# Side-chain replacements in a minibinder for a bacterial Mur ligase domain-containing protein

The target is a bacterial Mur ligase domain-containing protein, possibly a single domain of it.

Target sequence: MSKTYHFIGIKGSGMSALALMLHQMGHKVQGSDVEIYYFTQRGLEQAGITILPFSEYNITPDMELIVGNAFRENNKEVAYALRHQIPFKRYHDLLGDFMKSFIS

Starting binder: MSLRELKEKLRELAARLFALPSDPEIARRFSEEAERRIGSARSVEEAIRAFIDLYDAQNEEERRR

This is the structural model for those sequences.
Amino acid sequence: MSKTYHFIGIKGSGMSALALMLHQMGHKVQGSDVEIYYFTQRGLEQAGITILPFSEYNITPDMELIVGNAFRENNKEVAYALRHQIPFKRYHDLLGDFMKSFIS
Amino acid sequence: MSLRELKEKLRELAARLFALPSDPEIARRFSEEAERRIGSARSVEEAIRAFIDLYDAQNEEERRR
């Protein structure tokens, strides 16, 4: 079964692009960010990608977690993941993995 | 998935996303550039980088206006 990708900081420039590409490839994608409007939000909303406010209740251990570079231990979702030993990747780690998944 | 299939998926995504700006100059310019750069990409990295860079640049240009 494919995992759901949960992007902590999904409205970030690179993060939103990667989320959209994963969604375009057929993966289940959602994420969280601040509620302030960002222009990247339009593409996410048009694709039907769920954008949630930050909450530890967004996080489950069966998800693939991706954390934007600006979000550290003081973010409640990152703190929850660390406390419960739920692994996560940074943007560049996932981008690298994504690129490697294709035959070139 | 092959490079060809990746480029087709990215082209489909770009067609939807780069049409979103309300300013038709921004929408047209970035749509045309995306079609050109994704279409001419000769590797997975090149295709993915082209999409990311153009999408980020379009959003930044729209934010500044």

The 65-residue binder lays its first and third helices against a helical surface. Its nonpolar side chains cover target Ala17, Leu20, Met21 and Phe102, while polar ones reach target Gln24 and Arg42. All structures and binding effects here are computed predictions, not laboratory measurements.

Each variant makes replacements in the reference, the best binder so far, and is compared with it.

## p.Leu3Met, p.Leu13Phe

Problem: Binder Leu3 makes a backbone hydrogen bond with target Ile103, and Leu13 rests against target Leu20, Met21 and Gln24. How do methionine and phenylalanine fare?

Solution: Predicted affinity decreases sharply, and no reliable binding arrangement emerges. A rigid ring may fit poorly at position 13, though either replacement could be responsible.

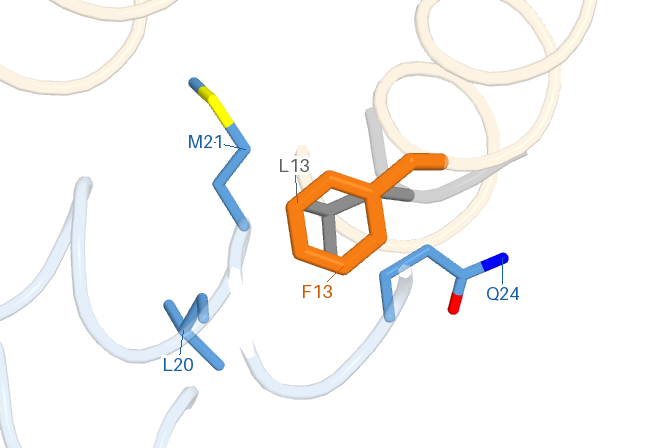
Position of p.Leu13Phe beside target Leu20, Met21 and Gln24, with the old side chain gray, the new orange and target residues blue. Dashes in these pictures mark polar contacts in a single prediction; the text follows the consensus of the predictions, so the two can differ.

## p.Gly39Ser, p.Val44Pro

Problem: Binder Gly39, in the second helix, has no consistent target contact. Val44, in the third, touches target Met99, Phe102 and Ser104. What do serine and proline bring?

Solution: The pair is predicted to be helpful and becomes the reference. Ser39 makes no lasting contact, and Pro44 keeps target Phe102 and Ser104. Binder Leu6 gains target Met25, and binder Leu20 adds a backbone hydrogen bond to target Arg42. Proline may steady the start of its helix.

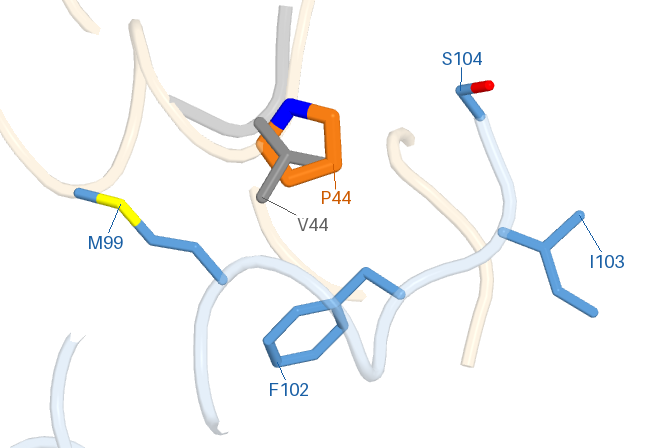
Close-up of p.Val44Pro with target Met99, Phe102 and Ser104.

## p.Arg16Lys, p.Pro21Ala, p.Ile48Ala, p.Arg63Gln

Problem: Binder Arg16 hydrogen-bonds to target Gln24, Pro21 grazes target Arg42, and Arg63 touches target Phe39. Ile48 lies against target Met21, Phe98, Met99 and Phe102. What follows from smaller side chains?

Solution: The variant ranks lower. Gln63 bonds to the backbone of target Phe39, but Lys16 loses its hydrogen bond and Ala48 retains only target Met21. Alanine probably leaves this hydrophobic patch underfilled.

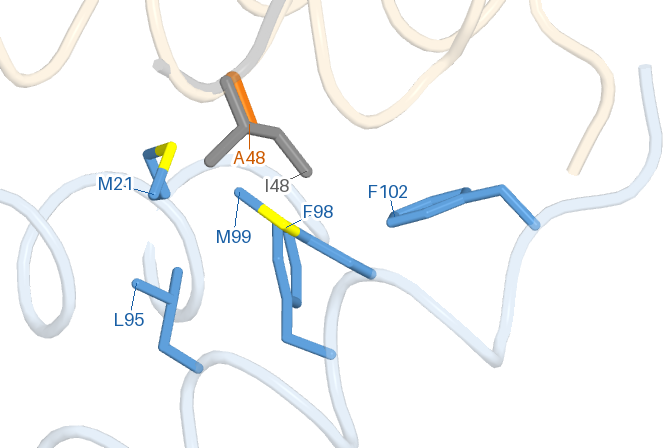
Close-up of p.Ile48Ala with target Met21, Phe98, Met99 and Phe102.

## p.Leu10Ile, p.Pro21Ala, p.Phe51Tyr, p.Ile52Thr

Problem: Binder Leu10, Phe51 and Ile52 surround target Met21 and also reach, respectively, target Met25, Ala17, and Ala17 with Leu95. Pro21 skims target Arg42. How does this set compare?

Solution: It is expected to hurt badly. The binder shifts, Ile10 scarcely reaches target Met21, and Tyr51 and Thr52 keep only target Ala17. Added hydroxyls and altered branching likely disrupt the nonpolar enclosure around the methionine.

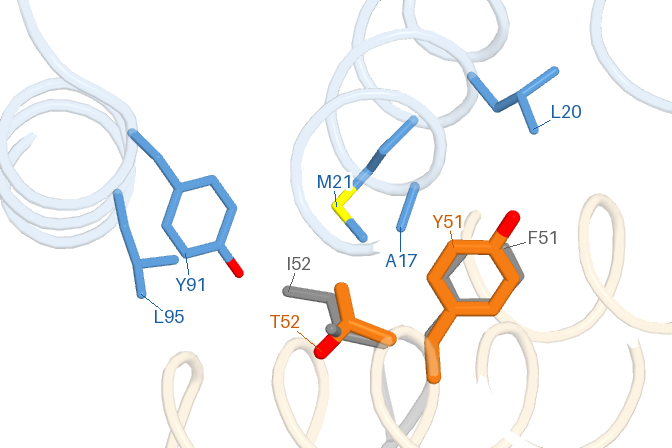
Close-up of p.Ile52Thr and p.Phe51Tyr with target Ala17, Met21 and Leu95.

## p.Ile52Leu, p.Asp56Glu

Problem: Binder Ile52 touches target Ala17, Met21 and Leu95, and Asp56 meets target Ser13. What do these conservative replacements do?

Solution: Predicted affinity decreases. Leu52 loses target Ala17, Glu56 hardly reaches target Ser13, and the binder's N-terminal backbone bonds to target Ile103 disappear. The pair may seat the helix less well, without either residue being unsuitable in itself.

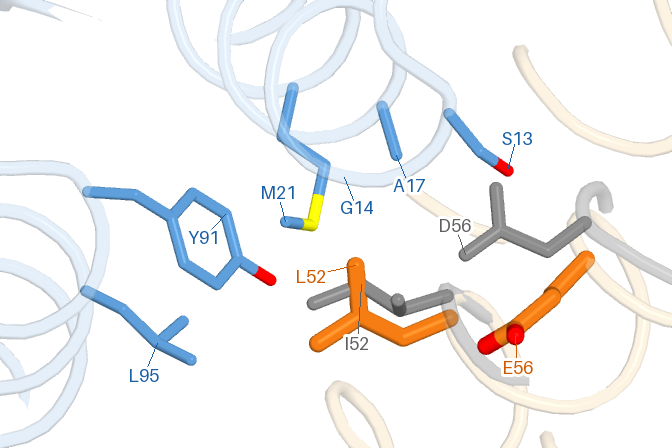
Close-up of p.Ile52Leu and p.Asp56Glu with target Ser13, Ala17, Met21 and Leu95.

## p.Leu17Ser, p.Pro21Arg, p.Glu45Arg, p.Ile48Leu

Problem: Binder Leu17 touches target Leu20 and Gly43, Pro21 grazes target Arg42, Glu45 meets target Met99, and Ile48 spans the patch from target Met21 to Phe102. What happens when all change?

Solution: The combination is predicted to be very harmful. Ser17 loses target Gly43, Arg21 makes only glancing contacts, and Arg45 keeps target Met99. Leu48 misses target Phe102, suggesting that shape matters there as well as hydrophobicity.

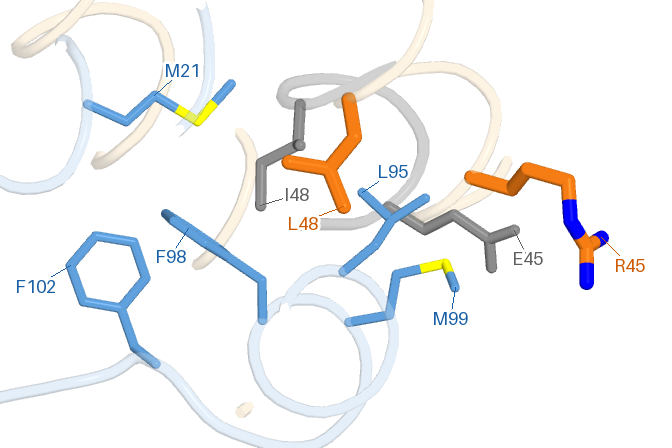
Close-up of p.Ile48Leu and p.Glu45Arg with target Met21, Met99 and Phe102.

## p.Leu6Asn, p.Leu17Val, p.Leu20Glu, p.Arg63Lys

Problem: Binder Leu6 covers target Met25 and Phe102, Leu17 meets target Leu20 and Gly43, and Arg63 touches target Phe39. Binder Leu20 lies against target Arg42, with a backbone hydrogen bond. Where does this variant rank?

Solution: It ranks far lower, although Glu20 forms a salt bridge with target Arg42. Asn6 loses target Met25, Val17 makes only faint contact, and binder Met1 comes away. An exposed charge pair probably cannot repay the lost nonpolar packing.

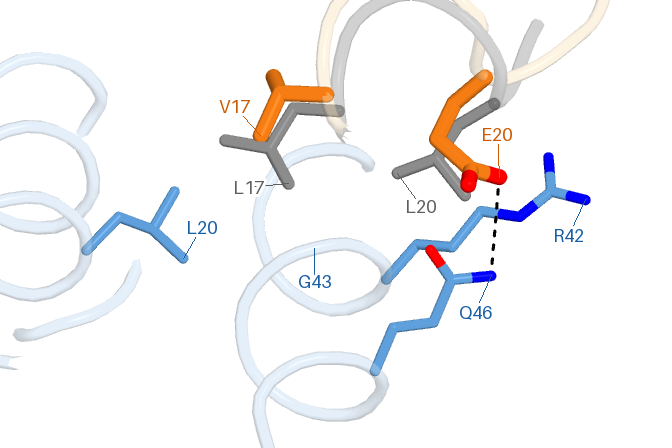
Close-up of p.Leu20Glu and p.Leu17Val with target Leu20, Arg42 and Gly43.

## p.Ser2Tyr, p.Leu17Lys, p.Phe51Met, p.Arg63Asp

Problem: Binder Ser2 brushes target Ile103, Leu17 meets target Leu20 and Gly43, Phe51 covers target Ala17 and Met21, and Arg63 touches target Phe39. What is the effect?

Solution: Predicted affinity decreases steeply, and the binder moves. Tyr2 settles against target Ile103 and Asp63 bonds to target Tyr37, but Lys17 and Met51 make only marginal contacts. Those gains at the edges seemingly cannot offset a loosened center.

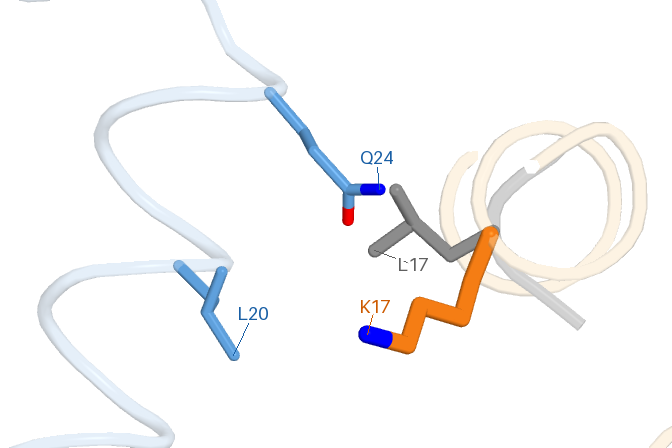
Close-up of p.Leu17Lys with target Leu20 and Gln24, the old binder overlaid on the new pose.

## p.Lys9Glu, p.Leu13Ala, p.Ile48Val, p.Tyr55Phe

Problem: Binder Lys9 meets target Gln24 and Met25, Leu13 meets target Leu20, Met21 and Gln24, and Tyr55 covers target Ala17 and Leu20. Ile48 reaches from target Met21 to Phe102. What does trimming them do?

Solution: This is expected to hurt greatly. Phe55 adds target Thr40, but Glu9 loses target Met25, Ala13 keeps only target Gln24, and Val48 falls short of target Phe102. Thinner hydrophobic packing is the likely cause.

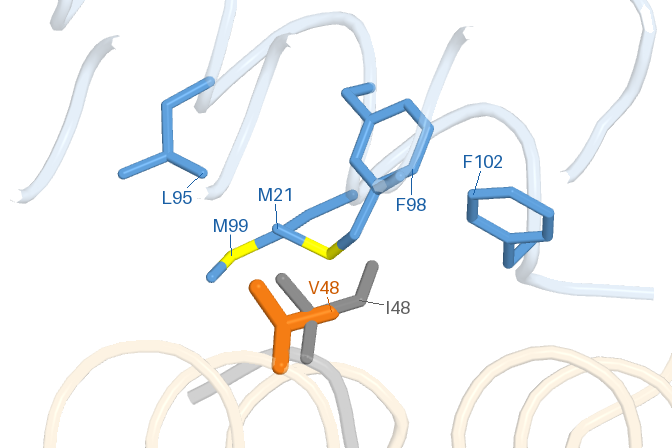
Close-up of p.Ile48Val with target Met21, Phe98, Met99 and Phe102.

## p.Leu20Val, p.Tyr55Asn

Problem: Binder Leu20 rests on target Arg42, and Tyr55 on target Ala17 and Leu20. How do valine and asparagine compare?

Solution: They are predicted to be harmful. Val20 keeps target Arg42 and adds Phe39, while Asn55 bonds to the backbone of target Ser13 but leaves target Leu20. A small amide may be a poor substitute for the ring's broad surface.

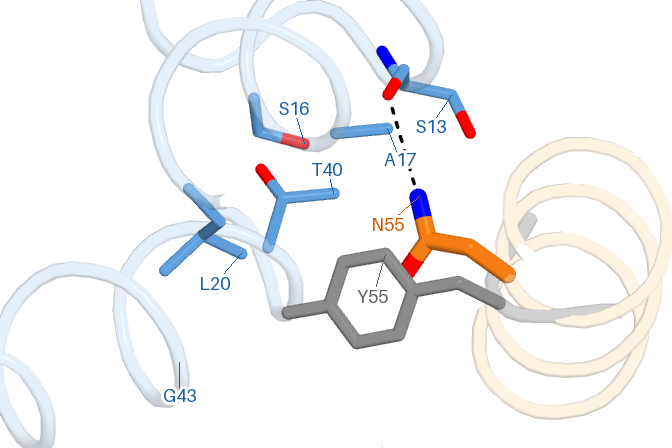
Close-up of p.Tyr55Asn with target Ser13, Ala17 and Leu20.

## p.Leu20Gly, p.Glu45Asn

Problem: Binder Leu20 both touches and hydrogen-bonds to target Arg42, and Glu45 meets target Met99. What do glycine and asparagine change?

Solution: The variant ranks lower. Asn45 keeps its partner, but Gly20 only grazes target Arg42, and binder Ile52 loses target Ala17. Glycine offers no side chain for packing and may loosen the helix end.

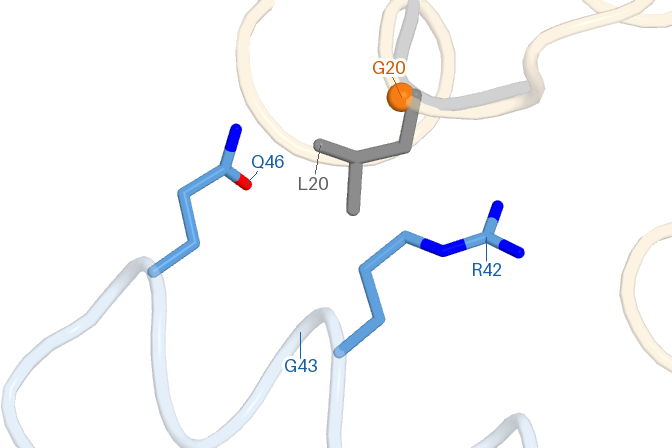
Close-up of p.Leu20Gly with target Arg42, Gly43 and Gln46.

## p.Leu3Phe, p.Arg49Phe, p.Ile52Leu, p.Asn59Val

Problem: Binder Leu3 bonds to the backbone of target Ile103, and Ile52 touches target Ala17, Met21 and Leu95. Arg49 skims target Leu95 and Met99, as Asn59 does target Phe39 and Thr40. How does this set fare?

Solution: Predicted affinity increases, making this the reference. Phe49 lies against target Leu95 and Met99, Val59 against target Ser13 and Thr40, and Leu52 preserves isoleucine's partners. Broader nonpolar coverage plausibly outweighs the lost backbone bonds to target Ile103, though no single replacement can be credited.

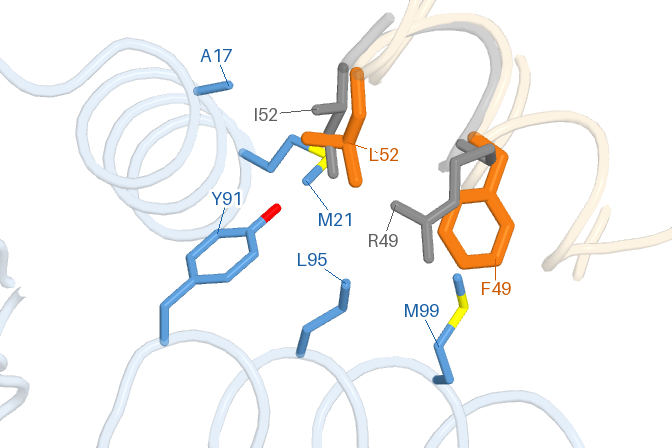
Close-up of p.Ile52Leu and p.Arg49Phe with target Ala17, Met21, Leu95 and Met99.

## p.Ser22Ala, p.Phe51Met, p.Leu52Trp, p.Asp56Gln

Problem: Binder Ser22 brushes target Arg42, Phe51 and Leu52 share target Ala17 and Met21, and Asp56 now hydrogen-bonds to target Ser13. What results?

Solution: The variant ranks much lower and has no dependable placement on the target. Tryptophan may crowd position 52, and the earlier Met51 variant also fared badly, but there are no contacts to settle the cause.

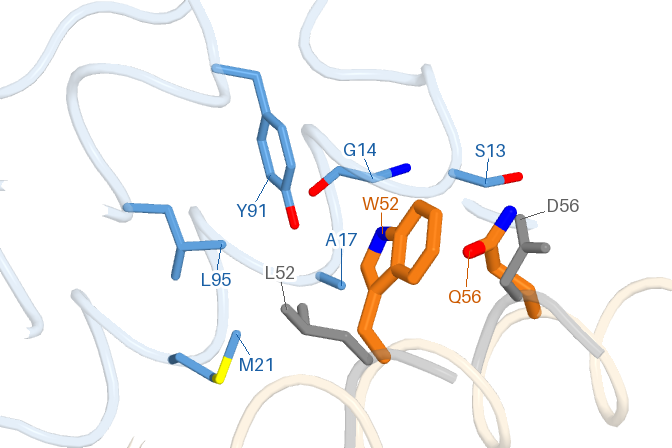
Close-up of p.Leu52Trp and p.Asp56Gln with target Ser13, Ala17, Met21 and Leu95.

## p.Met1Tyr, p.Lys9Asn, p.Leu13Met, p.Val59Ala

Problem: Binder Met1 touches target Met25 and Phe102, Lys9 target Gln24 and Met25, Leu13 target Leu20, Met21 and Gln24, and Val59 target Ser13 and Thr40. What is expected?

Solution: The set is predicted to be strongly harmful. Tyr1 and Met13 keep the old partners, Asn9 loses the backbone bond to target Gln24, and Ala59 makes only slight contact. These changes only partly explain so large a drop.

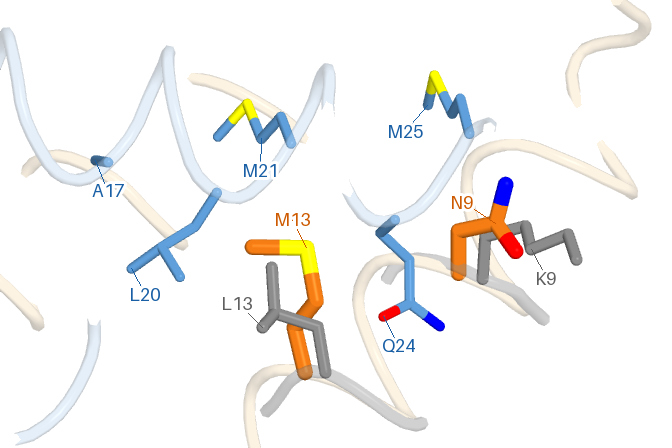
Close-up of p.Leu13Met and p.Lys9Asn with target Leu20, Met21, Gln24 and Met25.

## p.Leu17Asp, p.Phe51Trp, p.Asp56Glu, p.Glu62Gln

Problem: Binder Leu17 touches target Leu20, Phe51 covers target Ala17 and Met21, Asp56 bonds to target Ser13, and Glu62 meets target Phe39. How do the replacements add up?

Solution: They are predicted to be harmless but no improvement, so the reference stays. Trp51 adds target Leu20 and a hydrogen bond to the backbone of target Ala17, while Glu56 bonds to target Ser13 and Tyr91. These gains may balance Asp17's faint contact and reduced packing around target Met21.

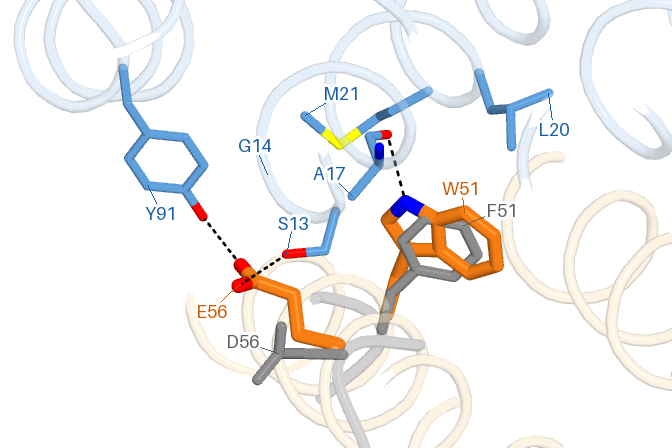
Close-up of p.Phe51Trp and p.Asp56Glu with target Ser13, Ala17, Leu20 and Tyr91.

## p.Leu13Asn, p.Leu20Tyr

Problem: Binder Leu13 rests against target Leu20, Met21 and Gln24, and binder Leu20 against target Arg42 and Gln46. How do an amide and an aromatic ring fare?

Solution: They are expected to hurt severely, and no trustworthy complex emerges. Every variant altering either leucine ranks lower, suggesting that both sites prefer its shape and nonpolar character.

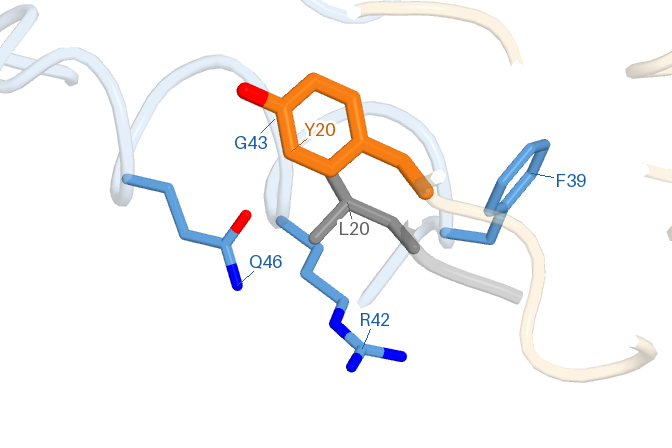
Close-up of p.Leu20Tyr with target Phe39, Arg42 and Gln46.

## The resulting design

The best design carries p.Leu3Phe, p.Gly39Ser, p.Val44Pro, p.Arg49Phe, p.Ile52Leu and p.Asn59Val. It ranks far higher than the start, with a confidently predicted interface.

Final binder: MSFRELKEKLRELAARLFALPSDPEIARRFSEEAERRISSARSPEEAIFAFLDLYDAQVEEERRR

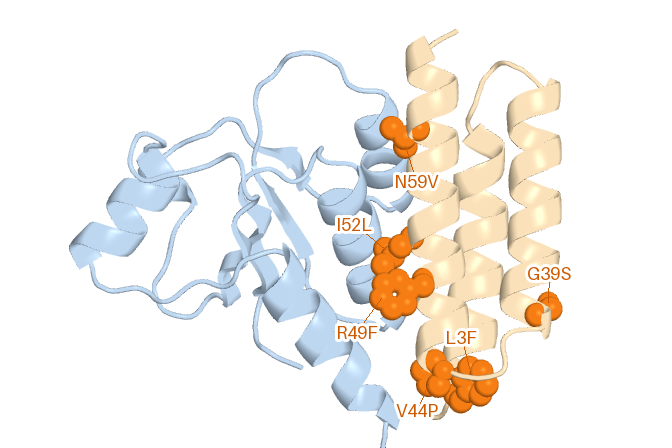
The whole final complex, with the target pale blue, the binder pale orange and side chains that differ from the start as orange spheres.

## What this target wants

The predictions favor a close hydrophobic fit around target Met21, supplied by binder Leu10, Leu13, Ile48, Phe51 and Leu52. Isoleucine at 48 also reaches target Phe102, which alanine, valine and leucine miss. Position 51 appears to want phenylalanine or possibly tryptophan, and 52 leucine or isoleucine.

Around this center, the favored binder has Leu6 against target Met25, Pro44 against target Phe102, Phe49 over target Leu95 and Met99, Tyr55 over target Ala17, Val59 beside target Thr40, and Leu20 against target Arg42. Binder Glu12 and Arg16 supply hydrogen bonds to target Gln24, and Asp56 to target Ser13.

Because replacements come in groups, each preference is an inference. Overall, the predictions argue against shrinking the central side chains, adding bulky rings at 13 or 52, and trading nonpolar packing for a peripheral hydrogen bond or salt bridge.